# A minibinder for a Rhizobiaceae homeodomain-like domain-containing protein

The starting design is a 65-residue minibinder whose three helices all meet the target, a homeodomain-like domain-containing protein from Rhizobiaceae.

Target sequence: MKKQRLIAYAGAEDKEWAVVTQIRELLGDDAAEELATICGGERIRLPSPAKLTPEHPLALRLGYQLARRIVDTISPATGVSSFYVPKLLPIRLSRLLREDGLTSREIAQRLMISQRTVFRYRQRFKEQKIQVGEPSRPRSPPLTKQAERGRQIVETLLAEGHSPSQIRDILNVPGEVILTIRAHLHKEGKS

Starting design: PTEDQKDRVREILVDLFFYSSDPEEFAQDVLEDVEYEFKGELDEELYDWVEEQIEKYKEVIRRRQ

The predicted pose of the binder on its target:
């Protein structure tokens, strides 16, 4: 891993996701989330590997196994003896955005944030050239009989010579629905 | 947004309008389908325009209830 020396920048938004990604890659996703749950938003100091014991304050706080993993992984890979721990939400979001098969709706529901917020973070990942996963096809309607019936009724009224405003008044649908269906019919060349 | 992008969104809006009976689920469904349809083509400007269209359709769906 030849780019291990990325330094976390407090308040530097243009590099925030690279740092989050680096911590996830060095510790693994589960350990990174556990660390962020306990210490997110804090700067922590790392003892040398030889000085870490189960009684060390870091080990008492994180548990020895996690503290040992951090000390043995972060400091050797980066050369730092302290670092800012990202908050839990950025860590969880970084993990979810890299997974294939998740929609923004699913991510938003899991994290209790808006779909718009997920979209903005996805855009920031792309700006920082961080790989993002491909969402699966959503439940895209193979249209229900109701949706097919709705289009068909509008198509029938258009074929009978009704104007869009007449159809809007008859069916109580937005005018744009009728105009869209009419335009679709013209593109298909169905006279 | 381009006229082609708008046409693609309008097809999504129409299909989901006839499908959905709940305005909030309609909005979430439209955004989800738009994100899949456009992928990296989707920017803030197109997203804003889509949200504006969603609100117009939600108003009609609410009146049905």
């Amino acid at each position: 891993m030849k780019k291990q020396r990325l330094i976390a920048y407090a308040g530097a938004e243009d590099k925030e996701w690279a740092v989050v990604t680096q911590i996830r890659e060095l510790l693994g996703d589960d350990a990174a989330e556990e660390l962020a749950t306990i210490c997110g938003g804090e700067r922590i100091r790392l003892p040398s590997p030889a000085k870490l014991t189960p009684e060390h304050p870091l080990a008492l706080r994180l548990g020895y196994q996690l503290a040992r993993r951090i000390v043995d992984t972060i400091s050797p890979a980066t050369g730092v003896s302290s670092f800012y721990v990202p908050k839990l939400l950025p860590i969880r979001l970084s993990r979810l955005l890299r997974e294939d098969g998740l929609t923004s709706r699913e991510i938003a529901q899991r994290l209790m944030i808006s779909q718009r917020t997920v979209f903005r973070y996805r855009q920031r990942f792309k700006e920082q050239k961080i790989q993002v996963g491909e969402p699966s096809r959503p439940r895209s309607p193979p249209l229900t009989k109701q949706a097919e019936r709705g289009r068909q009724i509008v198509e029938t009224l258009l074929a009978e010579g009704h104007s869009p405003s007449q159809i809007r008044d008859i069916l109580n649908v937005p005018g744009e629905v009728i105009l869209t269906i009419r335009a679709h019919l013209h593109k298909e060349g169905k006279s | 947004p381009t006229e082609d992008q708008k046409d693609r969104v309008r097809e999504i809006l129409v299909d989901l309008f006839f499908y959905s009976s709940d305005p909030e689920e309609f909005a979430q469904d439209v955004l989800e389908d738009v994100e899949y349809e456009f992928k990296g083509e989707l920017d803030e400007e197109l997203y804003d325009w889509v949200e504006e269209q969603i609100e117009k359709y939600k108003e009609v769906i609410r009146r049905r209830q």

On binder helix 1, Val14, Phe17 and Phe18 cover a largely hydrophobic patch around target Val177. Helix 2 lies across target Arg105, Gln115 and the loop around Pro138. The following loop rests Leu42 on target Phe119, and helix 3 presents Glu44, Asp48 and Glu51 to target Arg116.

All structures and binding effects here are computed, not measured in a laboratory. Each variant makes substitutions in the incumbent, the best binder design so far.

## 1. Q28L + E35Y

Compared with the starting design, Q28L + E35Y is predicted to bind far worse. The substitutions remove the side chains that hydrogen-bond to target Arg105 and Ser104. The variant cannot be placed reliably on the target, so its contacts cannot show which change is responsible. The starting design stays.

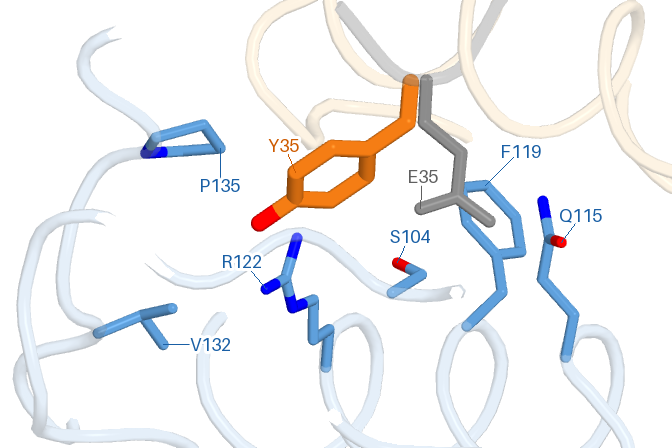
E35Y near target Ser104, Arg122 and Pro135, with the old side chain gray, the new one orange and target residues blue. Throughout, dashed lines are the polar contacts of just the one model drawn; some don't hold up in repeat predictions, and the text doesn't count them.

## 2. D29E + E32R + E44W

In modelled binding, D29E + E32R + E44W underperforms the incumbent and is dropped. Binder positions 29 and 32 lose their salt bridges to target Arg105. Glu29 pairs with target Arg139 instead, while Arg32 brings a like charge close to that same residue. Trp44 lies against target Arg116 and Arg120 but cannot form the salt bridges of Glu44. Removing acids from such a basic surface is the likely cost.

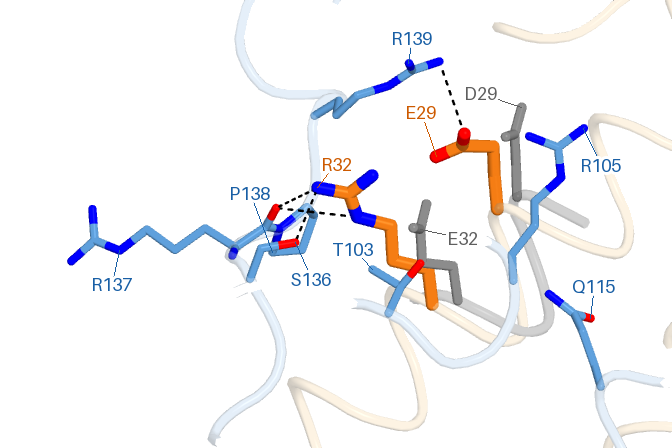
E32R and D29E near target Thr103, Arg105 and Arg139.

## 3. D33W + E35Y

Swapping in D33W + E35Y is expected to give a far stronger binder. Asp33 only grazes the target, whereas Trp33 lies against target Arg137 and Pro138. Tyr35 trades a hydrogen bond to target Ser104 for packing against Ser104, Arg122 and Pro135, plus a hydrogen bond to that arginine. Both rings plausibly bury more surface, and both are carried forward.

E35Y also appears in variant 1, which casts suspicion on Q28L there.

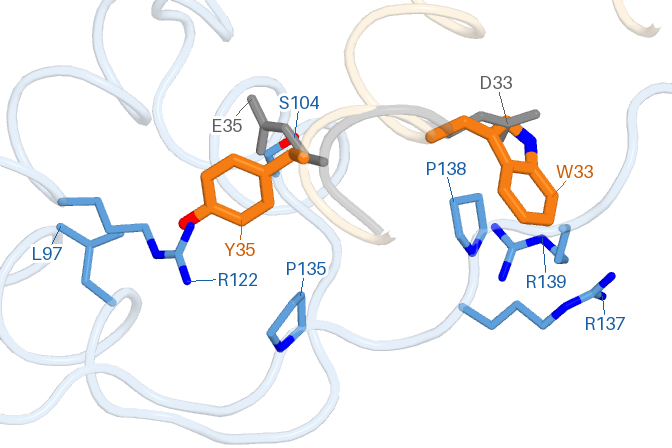
E35Y and D33W with target Ser104, Arg122, Pro135, Arg137 and Pro138.

## 4. V14G + Y19F

Set against the new incumbent, V14G + Y19F is predicted to bind worse. Gly14 has no side chain to replace valine against target Val177, Thr180 and Ile181, and glycine may also loosen the helix. The binder's ring at position 19 shifts from target Pro141 and Leu143 to Gln146. Lost hydrophobic packing is a reasonable explanation, and neither change is kept.

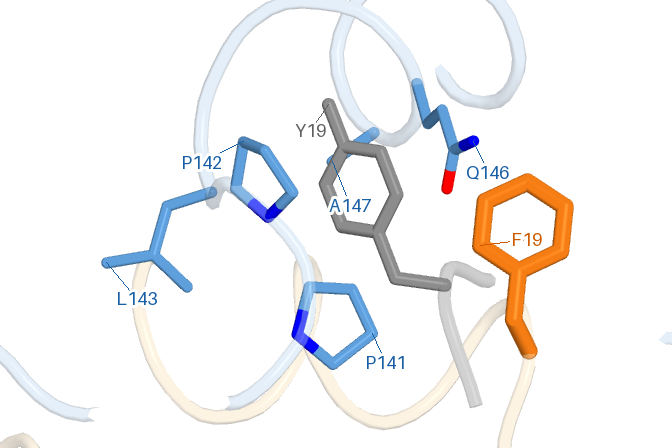
Y19F beside target Pro141, Leu143 and Gln146.

## 5. L31F + Y47G

The computed binding of L31F + Y47G parallels that of the incumbent, which stays. Gly47 gives up tyrosine's packing on target Arg116 and Phe119 and its hydrogen bond to the Arg116 backbone. Phe31 keeps leucine's contact with target Gln115 and extends to those same two residues, so one ring may compensate for the other.

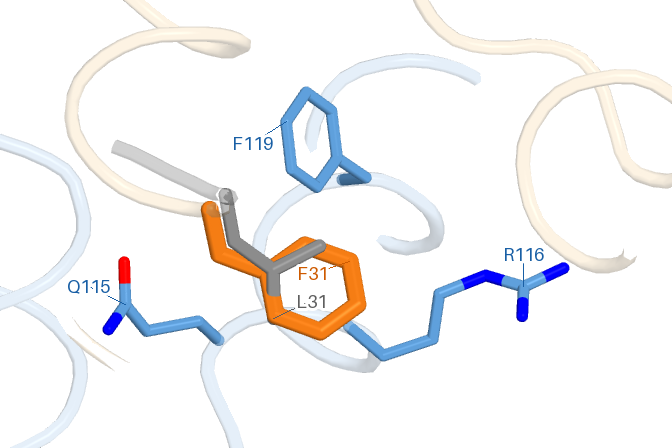
L31F with target Gln115, Arg116 and Phe119.

## 6. E32K + K39R

Introducing E32K + K39R is predicted to leave a far weaker binder. Lys32 still touches target Thr103 but loses glutamate's hydrogen bond to it, along with the contacts to target Arg105, Gln115 and Pro138. Binder Asp29 also loses its salt bridge, and position 39 its backbone hydrogen bond to target Arg122. A positive charge near target Arg105 may be displacing helix 2. The pair is discarded.

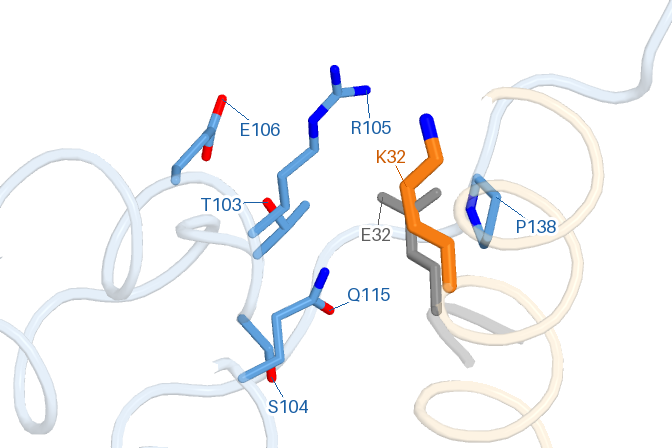
E32K near target Thr103, Arg105, Gln115 and Pro138.

## 7. L42K + D48N + E51D

Judged against the incumbent, L42K + D48N + E51D has far worse predicted binding and is rejected. No reliable bound arrangement emerges, so only the old contacts offer clues. Lys42 puts a charge where leucine covers target Phe119. Of two binder acids paired with target Arg116, one is neutralized and the other shortened. Any of these could contribute.

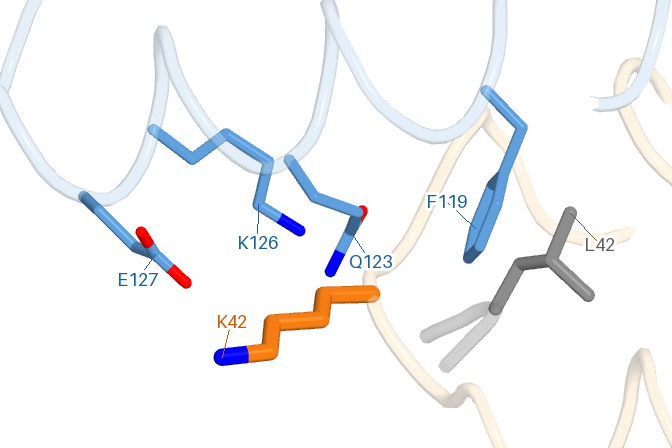
L42K, with the variant laid onto the earlier design's pose, near target Phe119, Gln123 and Lys126.

## 8. G40D + Y47M + Q53Y

G40D + Y47M + Q53Y matches the incumbent in modelled binding and is not adopted. Asp40 forms salt bridges with target Arg122 and Lys126, where glycine offers only a backbone hydrogen bond to the lysine. Met47 preserves packing on target Arg116 and Phe119 but loses tyrosine's hydrogen bond, and Tyr53, like glutamine, hardly reaches target Glu176. Gains and losses may cancel.

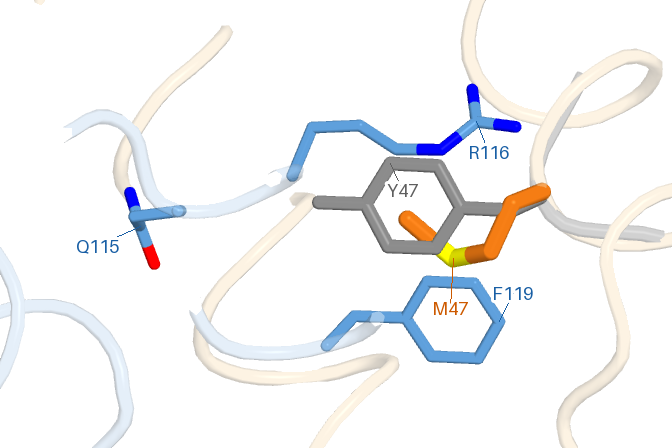
Y47M beside target Gln115, Arg116 and Phe119.

## 9. E11K + Q28N + L42Q

With E11K + Q28N + L42Q, the design is expected to bind far more weakly, so the incumbent stays. The shorter Asn28 loses a side-chain hydrogen bond to target Gln115, and nearby binder Glu32 rearranges its contacts. Gln42 still meets target Phe119, but a polar amide probably suits that ring less than leucine does. Binder position 11 is marginal to the interface both before and after.

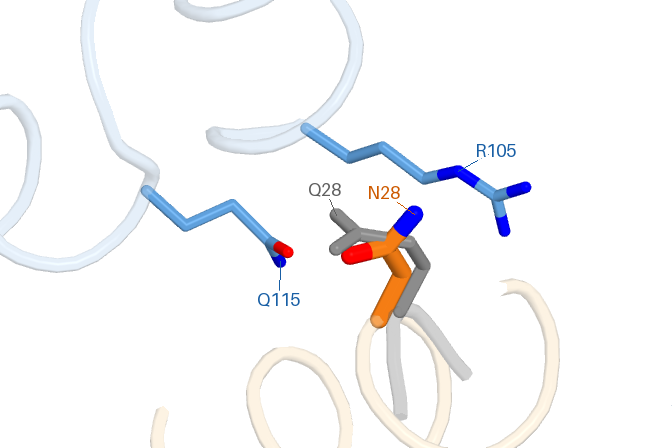
Q28N with target Arg105 and Gln115.

## 10. R10Y + Y35D + Y47F

Compared with the incumbent, R10Y + Y35D + Y47F is predicted to bind far worse and is dropped. Asp35 gains a salt bridge to target Arg122 but gives up the ring's packing on target Ser104, Arg122 and Pro135. Tyr10 adds contact with target Thr180, and Phe47 keeps the same packing as the tolerated Met47. This points to Y35D, without isolating it.

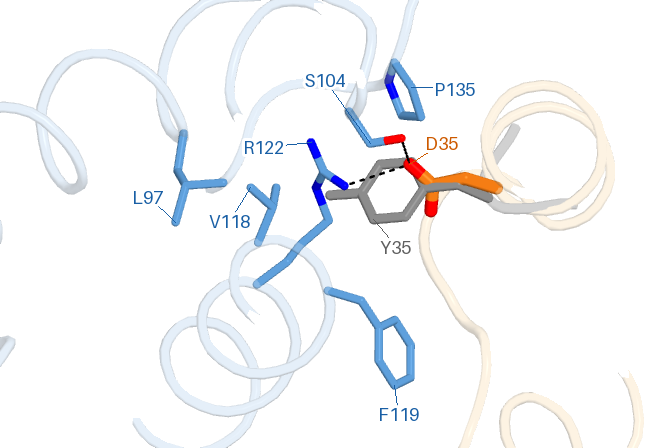
Y35D among target Ser104, Val118, Arg122 and Pro135.

## 11. V14L + L16H

The modelled binding of V14L + L16H falls short of the incumbent's, and neither substitution is kept. His16 touches target Pro141 just as leucine does. Leu14 retains target Thr180 and Ile181 but loses Val177, as does binder Phe18, and binder Asp15 loses its salt bridge to target Arg151. The larger side chain may disturb the seating of helix 1.

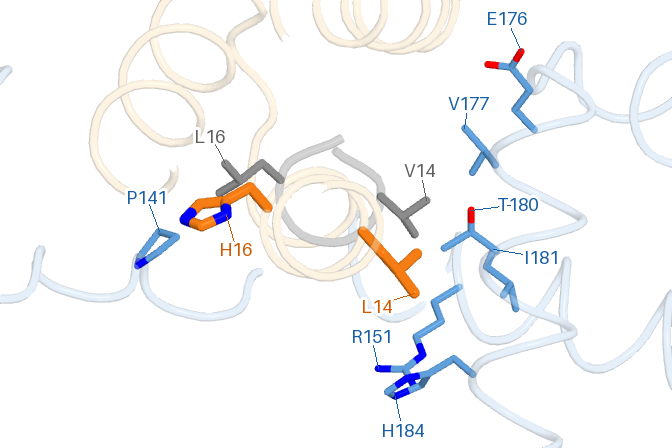
V14L and L16H with target Pro141, Val177, Thr180 and Ile181.

## 12. E32S + Y35M + Q53E

Swapping in E32S + Y35M + Q53E is expected to give about as good a binder, so the incumbent stays. Ser32 loses target Thr103 and Arg105 but keeps Pro138 and the backbone hydrogen bond to Gln115. Met35 lies against target Ser104 and Phe119, suggesting that nonpolar bulk can stand in for the ring. Glu53 approaches the like charge of target Glu176 with no evident net cost.

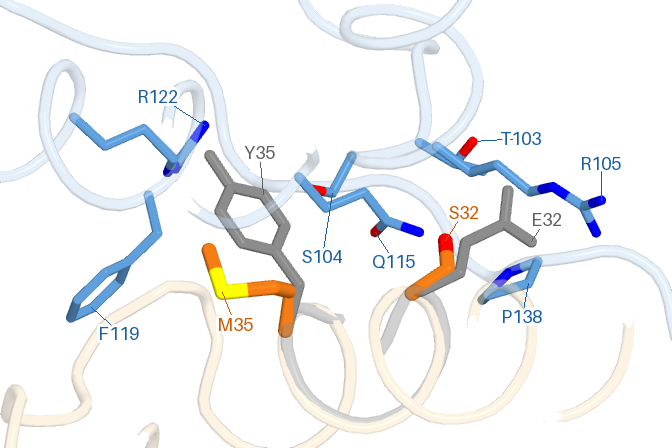
E32S and Y35M near target Ser104, Gln115, Phe119 and Pro138.

## 13. Y35F + Q53N + V60T

Set against the incumbent, Y35F + Q53N + V60T has roughly equivalent predicted binding and is not adopted. Phe35 keeps tyrosine's packing without the hydrogen bond to target Arg122, so the hydroxyl appears dispensable. Asn53 remains at the edge of target Glu176, and Thr60 keeps valine's contact with target Pro174 while adding Val173.

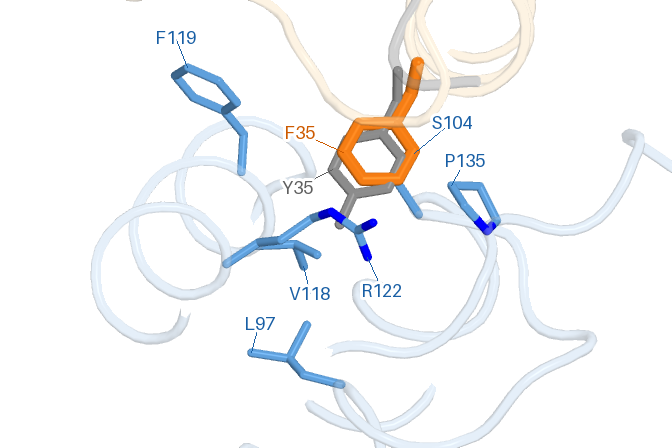
Y35F with target Ser104, Arg122 and Pro135.

## 14. Y19K + G40D + Q53K

In computed binding, Y19K + G40D + Q53K outperforms the incumbent and replaces it. Lys19 preserves tyrosine's packing on target Pro141 and Leu143. Asp40 again pairs with target Arg122 and Lys126. Lys53 turns a glancing contact with target Glu176 into a salt bridge, and binder Arg10 pairs with that acid too.

Better charge matching is the likely reason. G40D brings no net gain with different partners in variant 8, so no single substitution can take the credit.

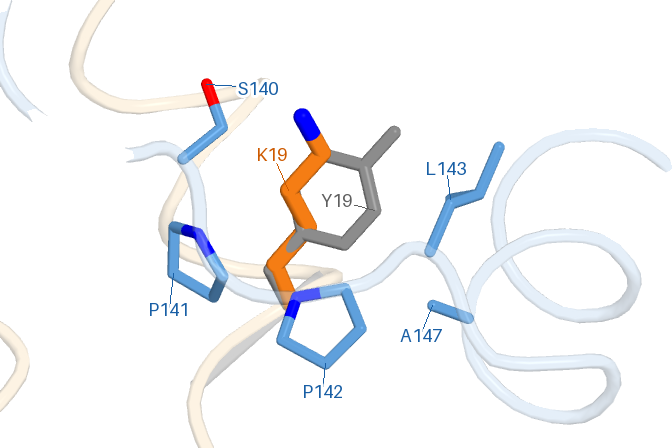
Y19K beside target Ser140, Pro141 and Leu143.

## 15. E32A + W33D

Introducing E32A + W33D is predicted to leave binding about the same, and the incumbent stays. Ala32, like serine, keeps target Pro138 and the backbone hydrogen bond to Gln115. Returning binder position 33 to aspartate removes most of its contact with target Arg137, Pro138 and Ser140. The contacts do not explain why this costs so little, but the result suggests that Tyr35 matters more than Trp33 in variant 3.

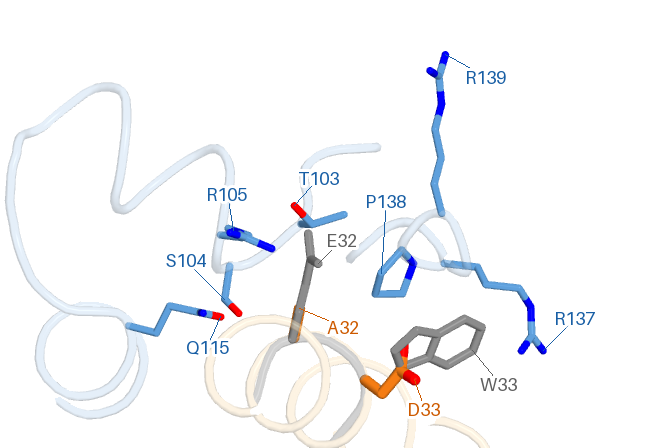
E32A and W33D near target Arg105, Gln115, Arg137 and Pro138.

## 16. Y35K + Y57W

Judged against the incumbent, Y35K + Y57W is predicted to bind far worse and is discarded. Lys35 touches target Ser104 and Phe119 but loses Val118, Arg122 and Pro135. The tolerated Met35 has the same partners as lysine, so positive charge near target Arg122 may be the difference. Trp57 could also contribute, since it loses tyrosine's packing on target Pro174 and its hydrogen bond to target Glu176.

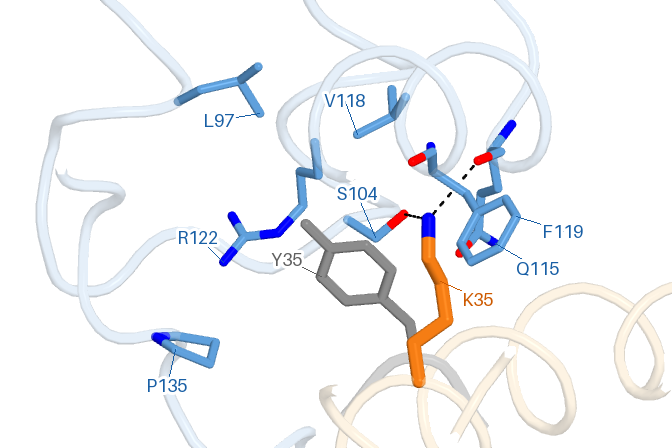
Y35K among target Ser104, Val118, Phe119, Arg122 and Pro135.

## The final design

The best design is variant 14, which carries Y19K + D33W + E35Y + G40D + Q53K and is predicted to bind far better than the start.

Final sequence: PTEDQKDRVREILVDLFFKSSDPEEFAQDVLEWVYYEFKDELDEELYDWVEEKIEKYKEVIRRRQ

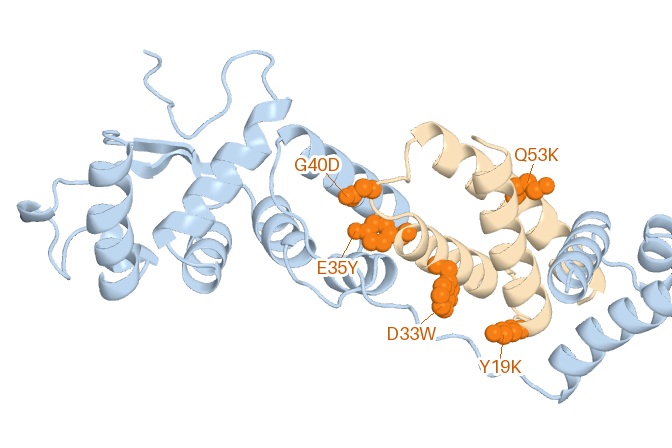
The whole final complex, with the target pale blue, the binder pale orange and side chains that differ from the start as orange spheres.

## What this target wants from a binder

Every variant combines substitutions, so preferences at single positions are inferences. The predictions favor a bulky, uncharged side chain at binder position 35, facing target Ser104 and Arg122: tyrosine, phenylalanine or methionine. They also favor keeping Val14, alongside Phe17 and Phe18, on the patch around target Val177, Leu42 on target Phe119, Gln28 at target Gln115 and possibly Tyr57 on target Pro174.

Around this packing, the predictions favor complementary charges. Binder acids at 29, 40, 44, 48 and 51 face target Arg105, Arg116, Arg120, Arg122 and Lys126, while binder Arg10 and Lys53 face target Glu176. Binder positions 33 and 47 appear more forgiving, and 32 accepts small neutral residues.

The changes to avoid are those that accompany weaker predicted binding: a positive charge at 32, either charge at 35, a polar residue at 42, glycine or leucine at 14, leucine or asparagine at 28, and loss of the acids facing target Arg116.